Interviewer: This site on the epoxyqueuosine reductase QueH, from the Terrabacteria group, mixes aromatic and other nonpolar side chains with charged ones. How does a minibinder cover the greasy surface while accommodating the charges?

The target is: MAKVLLHTCCGPCLIYSYEKLTKEGHDVTCFYYNPNIHPFKEYKERLKSVRKCCKELSIPLIVGDYEMEEYFRRVAFHEDERCSICYNLRLEKTAKIAKSENLDAFTTTLTISPYQSIESIKEIGGKVAQEIGVQFLFKDFREGFKESHEKAKEMDLYMQKYCGCLFSEWERYDKRKERKRVKSNMET

The starting binder is: GEEEEITRTFTLKLGEKEEEYNLLYDLNEEEEYDASYYYFMGLYMAYRLEPIAEEKGYAKETFEDDDAKVEVEVYKKDGEIWAKLTITQKRR

Backbone model:
């Protein structure tokens, strides 16, 4: 039995992860910290969903500061590495909070998603754990993706449609610059 | 409904979290135009330009899509880094 801080990205991802950890005998507190979610309206909708889920399931919840500027500064000129930076930011903060709250371990809901690099999360979580001195409880939650989202629908939770990251829009910006550059060359 | 353009200009000292967040909160209250999205884009652009403006005193970049134009100027003034975001949006 361990007191575990669960980094929580969204309501739909939380349900299965929480149930699995609780069945294994862990005492779970959720931690909402997602500086990567843009725009602010999306960040607030996902937070609202997590609050609703935690209230209905009686889960203790810690809400971290948004810290969007930390994300922007770390990703600037390193956009190709943004997923690793994002994992590190969230896992590092979670570990620090777990330590300051005298919890035994930290883990993350991110490993429920088939769209995340579970190998990167495992590697980064392990490095963070060693650096900060708090156990990383790696769990592969992928088998529960469908179940968790179906239960989220039953609870009428907000169902996000994208990873929350600004970079799909930034990539469109770069493509627009590229198209403008090609058009300019043709106009001699 | 009619199509309108709204231009908003924000001048802020980069790194002052309270002002940056208050603007986000205020923009989130607007139901027309996705103002907070383009403010995020402008702010991200400003943070990309920050090291350039620190070295050279000034930097500028423009982003434009079908719905908005975001112009960002970042400049060094009295030892501090400032950003001017000019955001022009269409109502659809």
């Amino acid at each position: 039995m361990a007191k575990v801080l669960l980094h929580t990205c969204c309501g739909p991802c939380l349900i299965y992860s929480y149930e699995k950890l609780t069945k294994e005998g862990h005492d779970v507190t959720c931690f909402y910290y997602n500086p990567n979610i843009h725009p602010f309206k999306e960040y607030k909708e996902r937070l609202k969903s997590v609050r609703k889920c935690c209230k209905e399931l009686s889960i203790p919840l810690i809400v971290g500061d948004y810290e969007m500027e930390e994300y922007f500064r770390r990703v600037a000129f390193h956009e190709d590495e943004r997923c690793s930076i994002c994992y590190n930011l969230r896992l590092e903060k979670t570990a620090k909070i777990a330590k300051s709250e005298n919890l035994d371990a930290f883990t993350t809901t991110l490993t429920i998603s088939p769209y995340q690099s579970i190998e990167s999360i495992k590697e980064i979580g392990g490095k963070v754990a060693q650096e900060i001195g708090v156990q990383f409880l790696f769990k592969d939650f992928r088998e529960g993706f469908k179940e968790s989202h179906e239960k989220a629908k039953e609870m009428d939770l907000y169902m996000q449609k994208y990873c929350g990251c600004l970079f799909s829009e930034w990539e469109r910006y770069d493509k627009r610059k590229e198209r403008k550059r090609v058009k300019s060359n043709m106009e001699t | 409904g009619e199509e309108e353009e709204i231009t908003r200009t924000f001048t802020l000292k980069l790194g002052e979290k309270e002002e940056e967040y208050n603007l986000l909160y205020d923009l989130n209250e607007e139901e027309e135009y996705d103002a907070s999205y383009y403010y995020f884009m402008g702010l991200y652009m400003a943070y990309r330009l920050e090291p350039i403006a620190e070295e050279k005193g000034y930097a500028k970049e423009t982003f434009e899509d079908d719905d908005a134009k975001v112009e960002v100027e970042v400049y060094k003034k009295d030892g501090e880094i400032w950003a001017k975001l000019t955001i022009t949006q269409k109502r659809r």

Designer: Changing its side chains offers clues. All structures and binding effects here are computed, and none has been checked by experiment.

Interviewer: What does Lys17Tyr do to the binder?

Designer: This loop lysine forms a salt bridge with the target's Glu69. Replacing it is a predicted loss. The variant has no reliable pose, so the missing charge pair is only a possible cause.

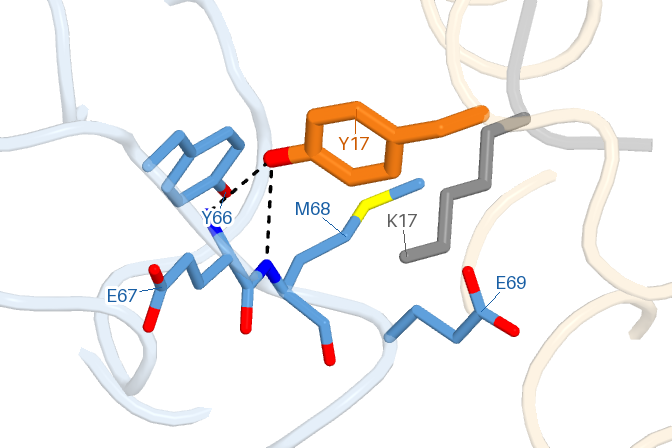
Lys17Tyr near target Tyr66, Met68 and Glu69, with the old side chain gray, the new one orange and target residues blue. These views use one predicted model apiece and draw its polar contacts as dashes; the description keeps to bonds found in a majority of the models.

Interviewer: And Phe63Leu, in the second strand?

Designer: The phenylalanine makes no consistent target contact. Predicted binding is improved, making this variant the incumbent, the design that changes build on. Leucine rests against the target's Trp170, perhaps because a smaller side chain fits better there.

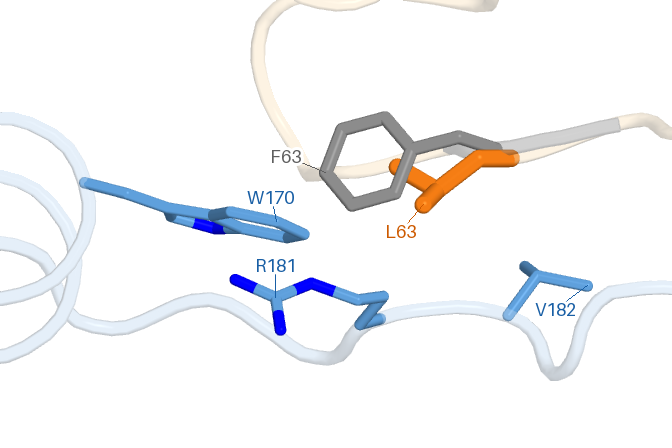
Phe63Leu with target Trp170, Arg181 and Val182, the old binder overlaid on the new pose.

Interviewer: What about Met41His, in the first helix?

Designer: Methionine lies against target Trp170. With histidine, predicted affinity is lower. It touches target Leu166 as well as Trp170, but binder Tyr37 leaves target Tyr173, which may offset the added contact.

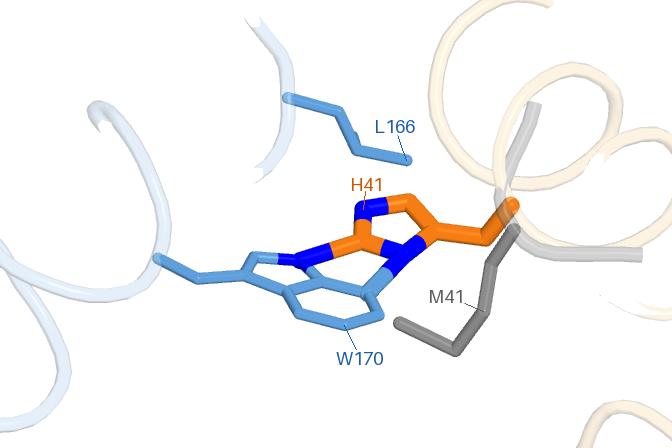
Met41His beside target Leu166 and Trp170.

Interviewer: How does Lys17Tyr fare alongside the binder's Leu63?

Designer: The lysine still pairs with target Glu69, and the predicted loss is large. No dependable complex emerges, though removing that salt bridge is again a plausible cost.

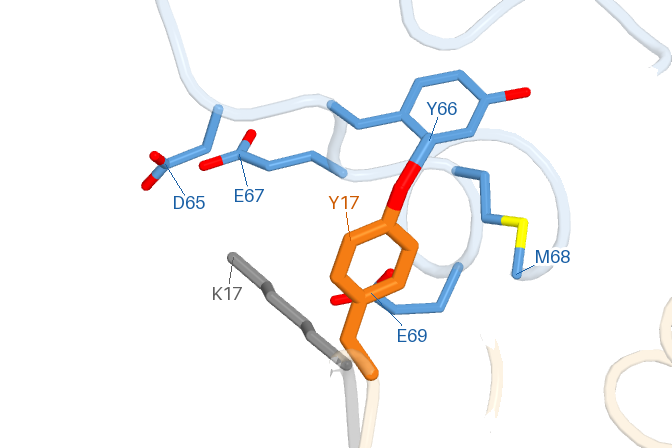
Lys17Tyr with target residues Asp65 through Glu69.

Interviewer: What happens with Leu43Glu?

Designer: This first-helix leucine sits against the target's Met68 and Phe72. Glutamate is expected to reduce affinity sharply. Its placement is uncertain, but burying a charge against nonpolar side chains is probably costly.

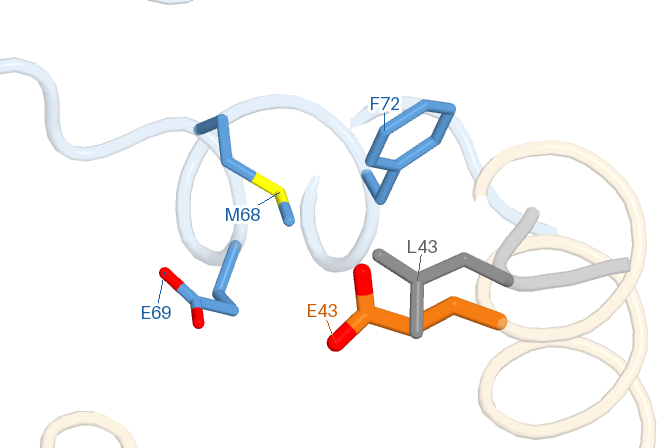
Leu43Glu near target Met68, Glu69 and Phe72.

Interviewer: And Asp65Trp?

Designer: The loop aspartate grazes target Tyr173 and Lys180. Predicted binding is reduced. Tryptophan meets target Tyr173 and Arg176, and the binder shifts. New contacts include a salt bridge from its Glu29 to target Lys41, but its Leu43 leaves target Met68. The bulky ring may buy these contacts at the expense of the overall fit.

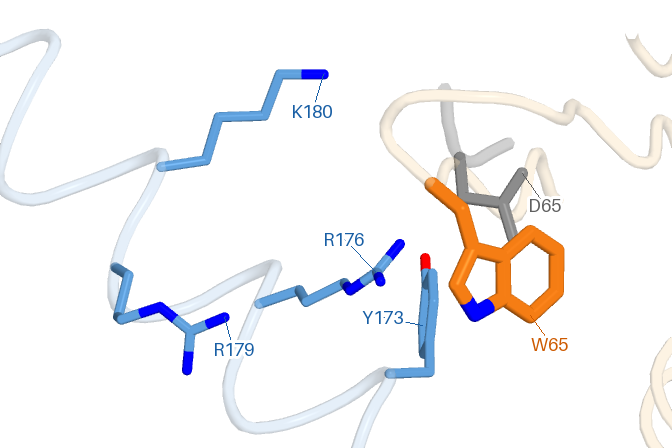
Asp65Trp with target Tyr173, Arg176, Arg179 and Lys180.

Interviewer: What of Thr62Ala, in the second strand?

Designer: Threonine only brushes target Lys183 and Ser184. Alanine brings a large predicted loss, with no trustworthy pose. Such light contacts do not explain it.

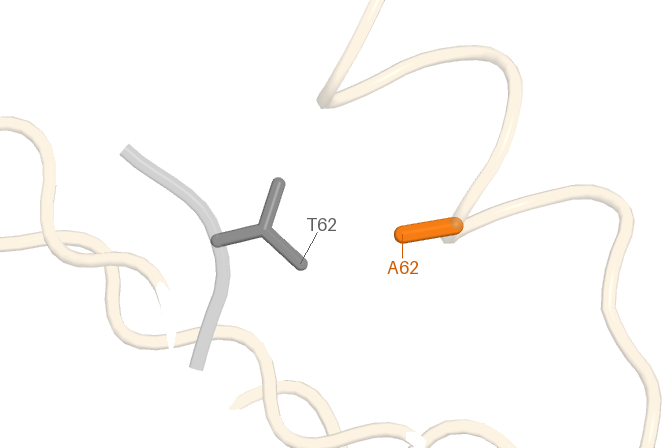
Thr62Ala overlaid on the earlier pose, with no target residue near enough to draw.

Interviewer: How about Leu14Ile?

Designer: This loop leucine is just within reach of target Arg73. The change is predicted to impair binding. Isoleucine keeps that faint contact, while binder Tyr37 loses target Tyr173, suggesting an indirect effect.

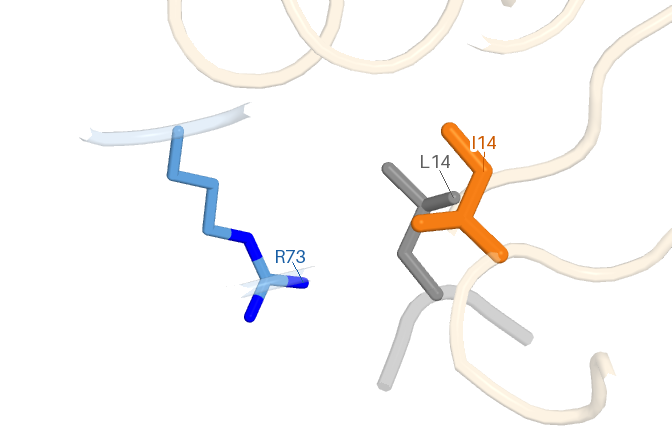
Leu14Ile near target Arg73.

Interviewer: What does Tyr44Trp do?

Designer: From the first helix, tyrosine contacts target Phe72, Ala76, Leu166 and Phe167 and hydrogen-bonds to Glu79. Predicted affinity is far lower with tryptophan. The binder cannot be placed reliably; the likely trouble is a larger ring that lacks the hydroxyl.

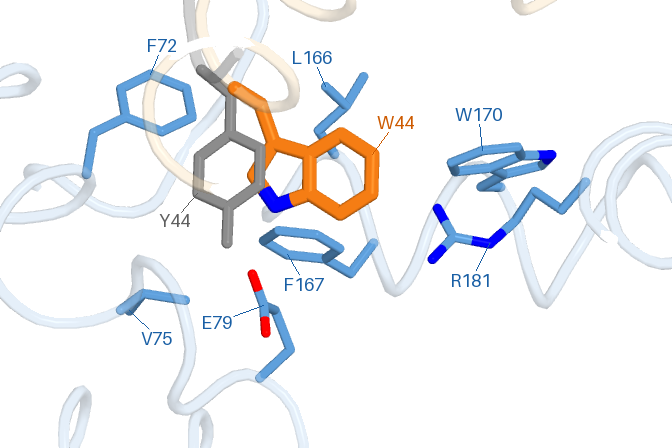
Tyr44Trp among target Phe72, Glu79, Leu166 and Phe167.

Interviewer: And Arg92Tyr, at the binder's C-terminus?

Designer: Arginine leans on target Tyr173 and hydrogen-bonds to it. The result is a predicted loss. Tyrosine finds no steady partner, and binder Leu63 leaves target Trp170. Together these seem to outweigh a new contact between binder Tyr33 and target Pro39.

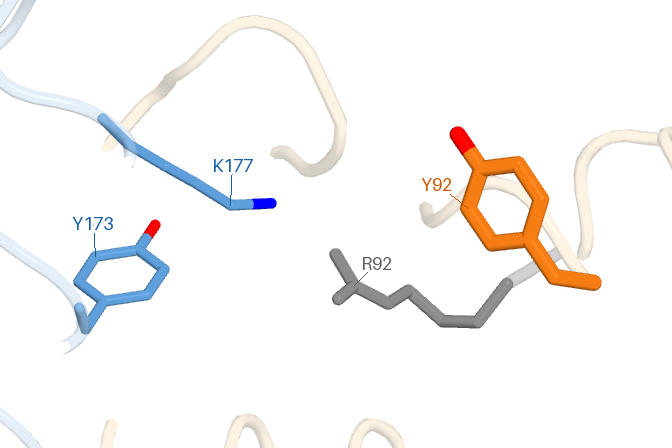
Arg92Tyr with target Tyr173 and Lys177.

Interviewer: What comes of Tyr25Pro + Tyr37Phe + Met41His + Asp65Thr?

Designer: In the binder's loops, Tyr25 skims target Phe40 and Lys44, and Asp65 skims target Tyr173 and Lys180. In its helix, Tyr37 contacts target Glu169, Trp170 and Tyr173, and Met41 shares Trp170. The combination is a predicted gain and becomes the incumbent.

Pro25 has no steady contact, Phe37 keeps Glu169 and Trp170, His41 adds target Leu166, and Thr65 reaches Trp170. Binder Tyr33 and Tyr44 gain hydrogen bonds to target Glu169 and the Val75 backbone, respectively, and binder Ser36 meets target Pro39. Target Glu69 loses its salt bridge to binder Lys17, but also its unfavorable closeness to binder Glu20. No single change can take the credit, and Met41His alone is a predicted loss.

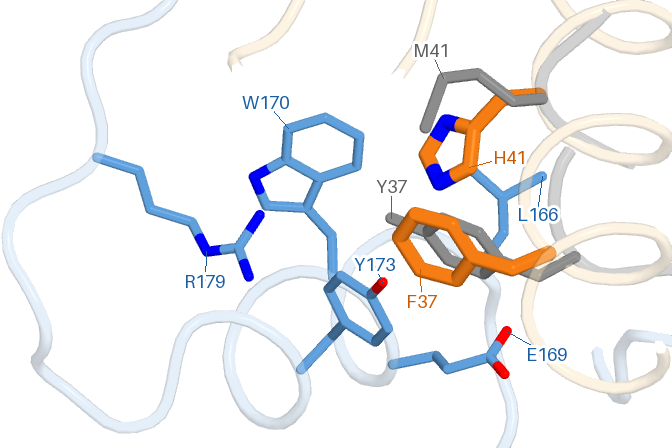
Tyr37Phe + Met41His with target Leu166, Glu169, Trp170 and Tyr173.

Interviewer: What about Tyr47Lys?

Designer: This helix tyrosine lies across target Glu69, Phe72 and Arg73. Predicted binding is greatly reduced, and the pose is unresolved. Lysine probably cannot replace the ring's broad surface, and may repel Arg73.

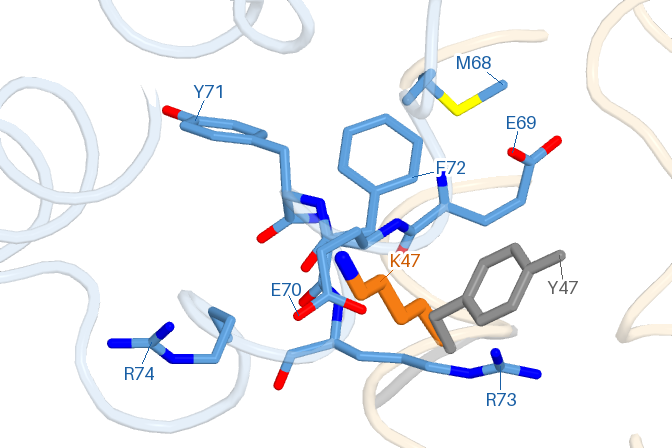
Tyr47Lys overlaid on the earlier pose, near target Glu69, Phe72 and Arg73.

Interviewer: And Asp67Asn?

Designer: The loop aspartate forms a salt bridge with target Arg179. Predicted binding is essentially unchanged, so the incumbent stays. Asparagine has no stable partner, and binder Tyr44 loses its bond to the target's Val75 backbone. Both interactions appear dispensable here.

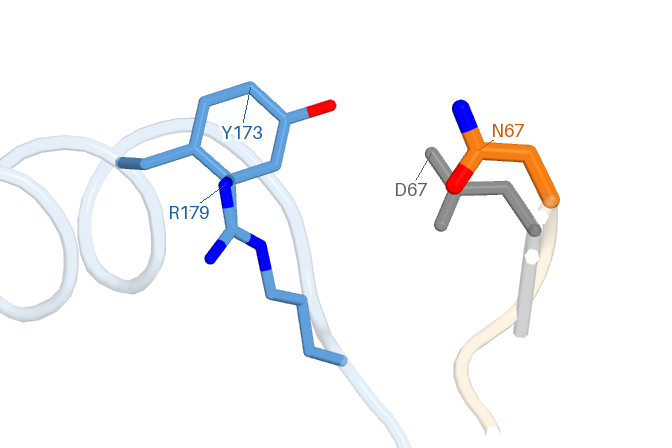
Asp67Asn with target Tyr173 and Arg179.

Interviewer: How does Gly15Tyr fare?

Designer: The loop glycine makes glancing contact with target Arg73. Tyrosine is predicted to impair binding severely, with no credible pose. The loop may need glycine's small size or backbone freedom.

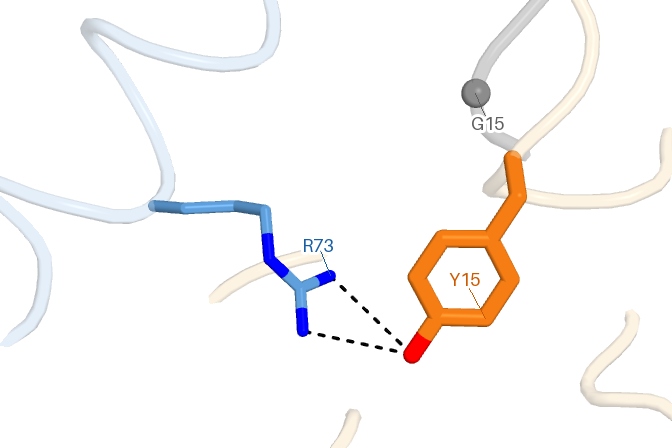
Gly15Tyr beside target Arg73.

Interviewer: What about Phe37Tyr + Tyr38Arg + Tyr44Phe + Glu50Asp?

Designer: All lie in the binder's first helix. Phe37 contacts target Glu169 and Trp170, and Tyr38 grazes that tryptophan. Tyr44 nestles among target Phe72, Ala76 and Phe167, hydrogen-bonding to Glu79 and the Val75 backbone, while Glu50 pairs with target Arg73. Predicted affinity is much lower. With no reliable pose, the missing hydroxyl at 44 and the shorter acid at 50 are only suspects, and no change is isolated.

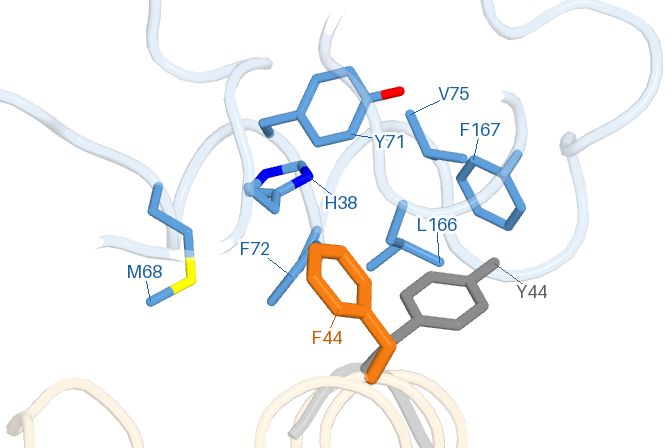
Tyr44Phe overlaid on the earlier pose, with target Phe72, Val75, Leu166 and Phe167.

Interviewer: What does Lys17Tyr do in the current incumbent?

Designer: Here the lysine hardly reaches target Glu69. The change is expected to enhance affinity and is kept. Tyrosine settles against target Phe40, Tyr66 and Met68. Binder Glu19 gains target Phe40, and binder Phe37 trades target Trp170 for His38 and Pro39. Binder Tyr44 loses its backbone bond to target Val75, and binder Glu64 leaves target Val182. With the salt bridge already gone, the ring plausibly adds packing without the earlier cost.

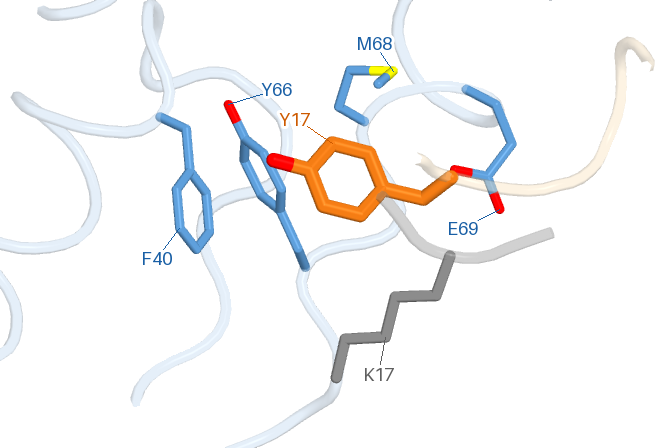
Lys17Tyr with target Phe40, Tyr66, Met68 and Glu69.

Interviewer: Which design is best overall?

Designer: That one, carrying Lys17Tyr + Tyr25Pro + Tyr37Phe + Met41His + Phe63Leu + Asp65Thr. Its predicted affinity is far higher than the starting binder's, and its interface is modeled with confidence.

Its sequence is: GEEEEITRTFTLKLGEYEEEYNLLPDLNEEEEYDASFYYFHGLYMAYRLEPIAEEKGYAKETLETDDAKVEVEVYKKDGEIWAKLTITQKRR

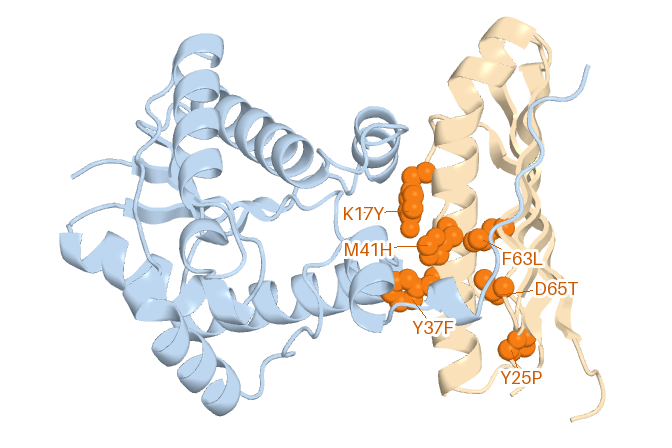
The final complex, with the target pale blue, the binder pale orange and side chains that differ from the start as orange spheres.

Interviewer: So what does this target want from a binder?

Designer: The predictions favor an aromatic helix face. Binder Phe40, Tyr44 and Tyr47 surround target Phe72, with Tyr44 also bonding to target Glu79. Binder Phe37 and His41 cover target Leu166, though histidine is favored only in combination. Alongside, binder Arg48 and Glu50 pair with target Glu79 and Arg73. Beyond the helix, the predictions favor leucine at binder position 63, and tyrosine at 17 once the lysine's salt bridge is gone.

They disfavor charges at binder positions 43 and 47, tryptophan at 44 or 65, and tyrosine at 92. They also favor keeping the binder's Leu14, Gly15 and Thr62, however little these touch the target.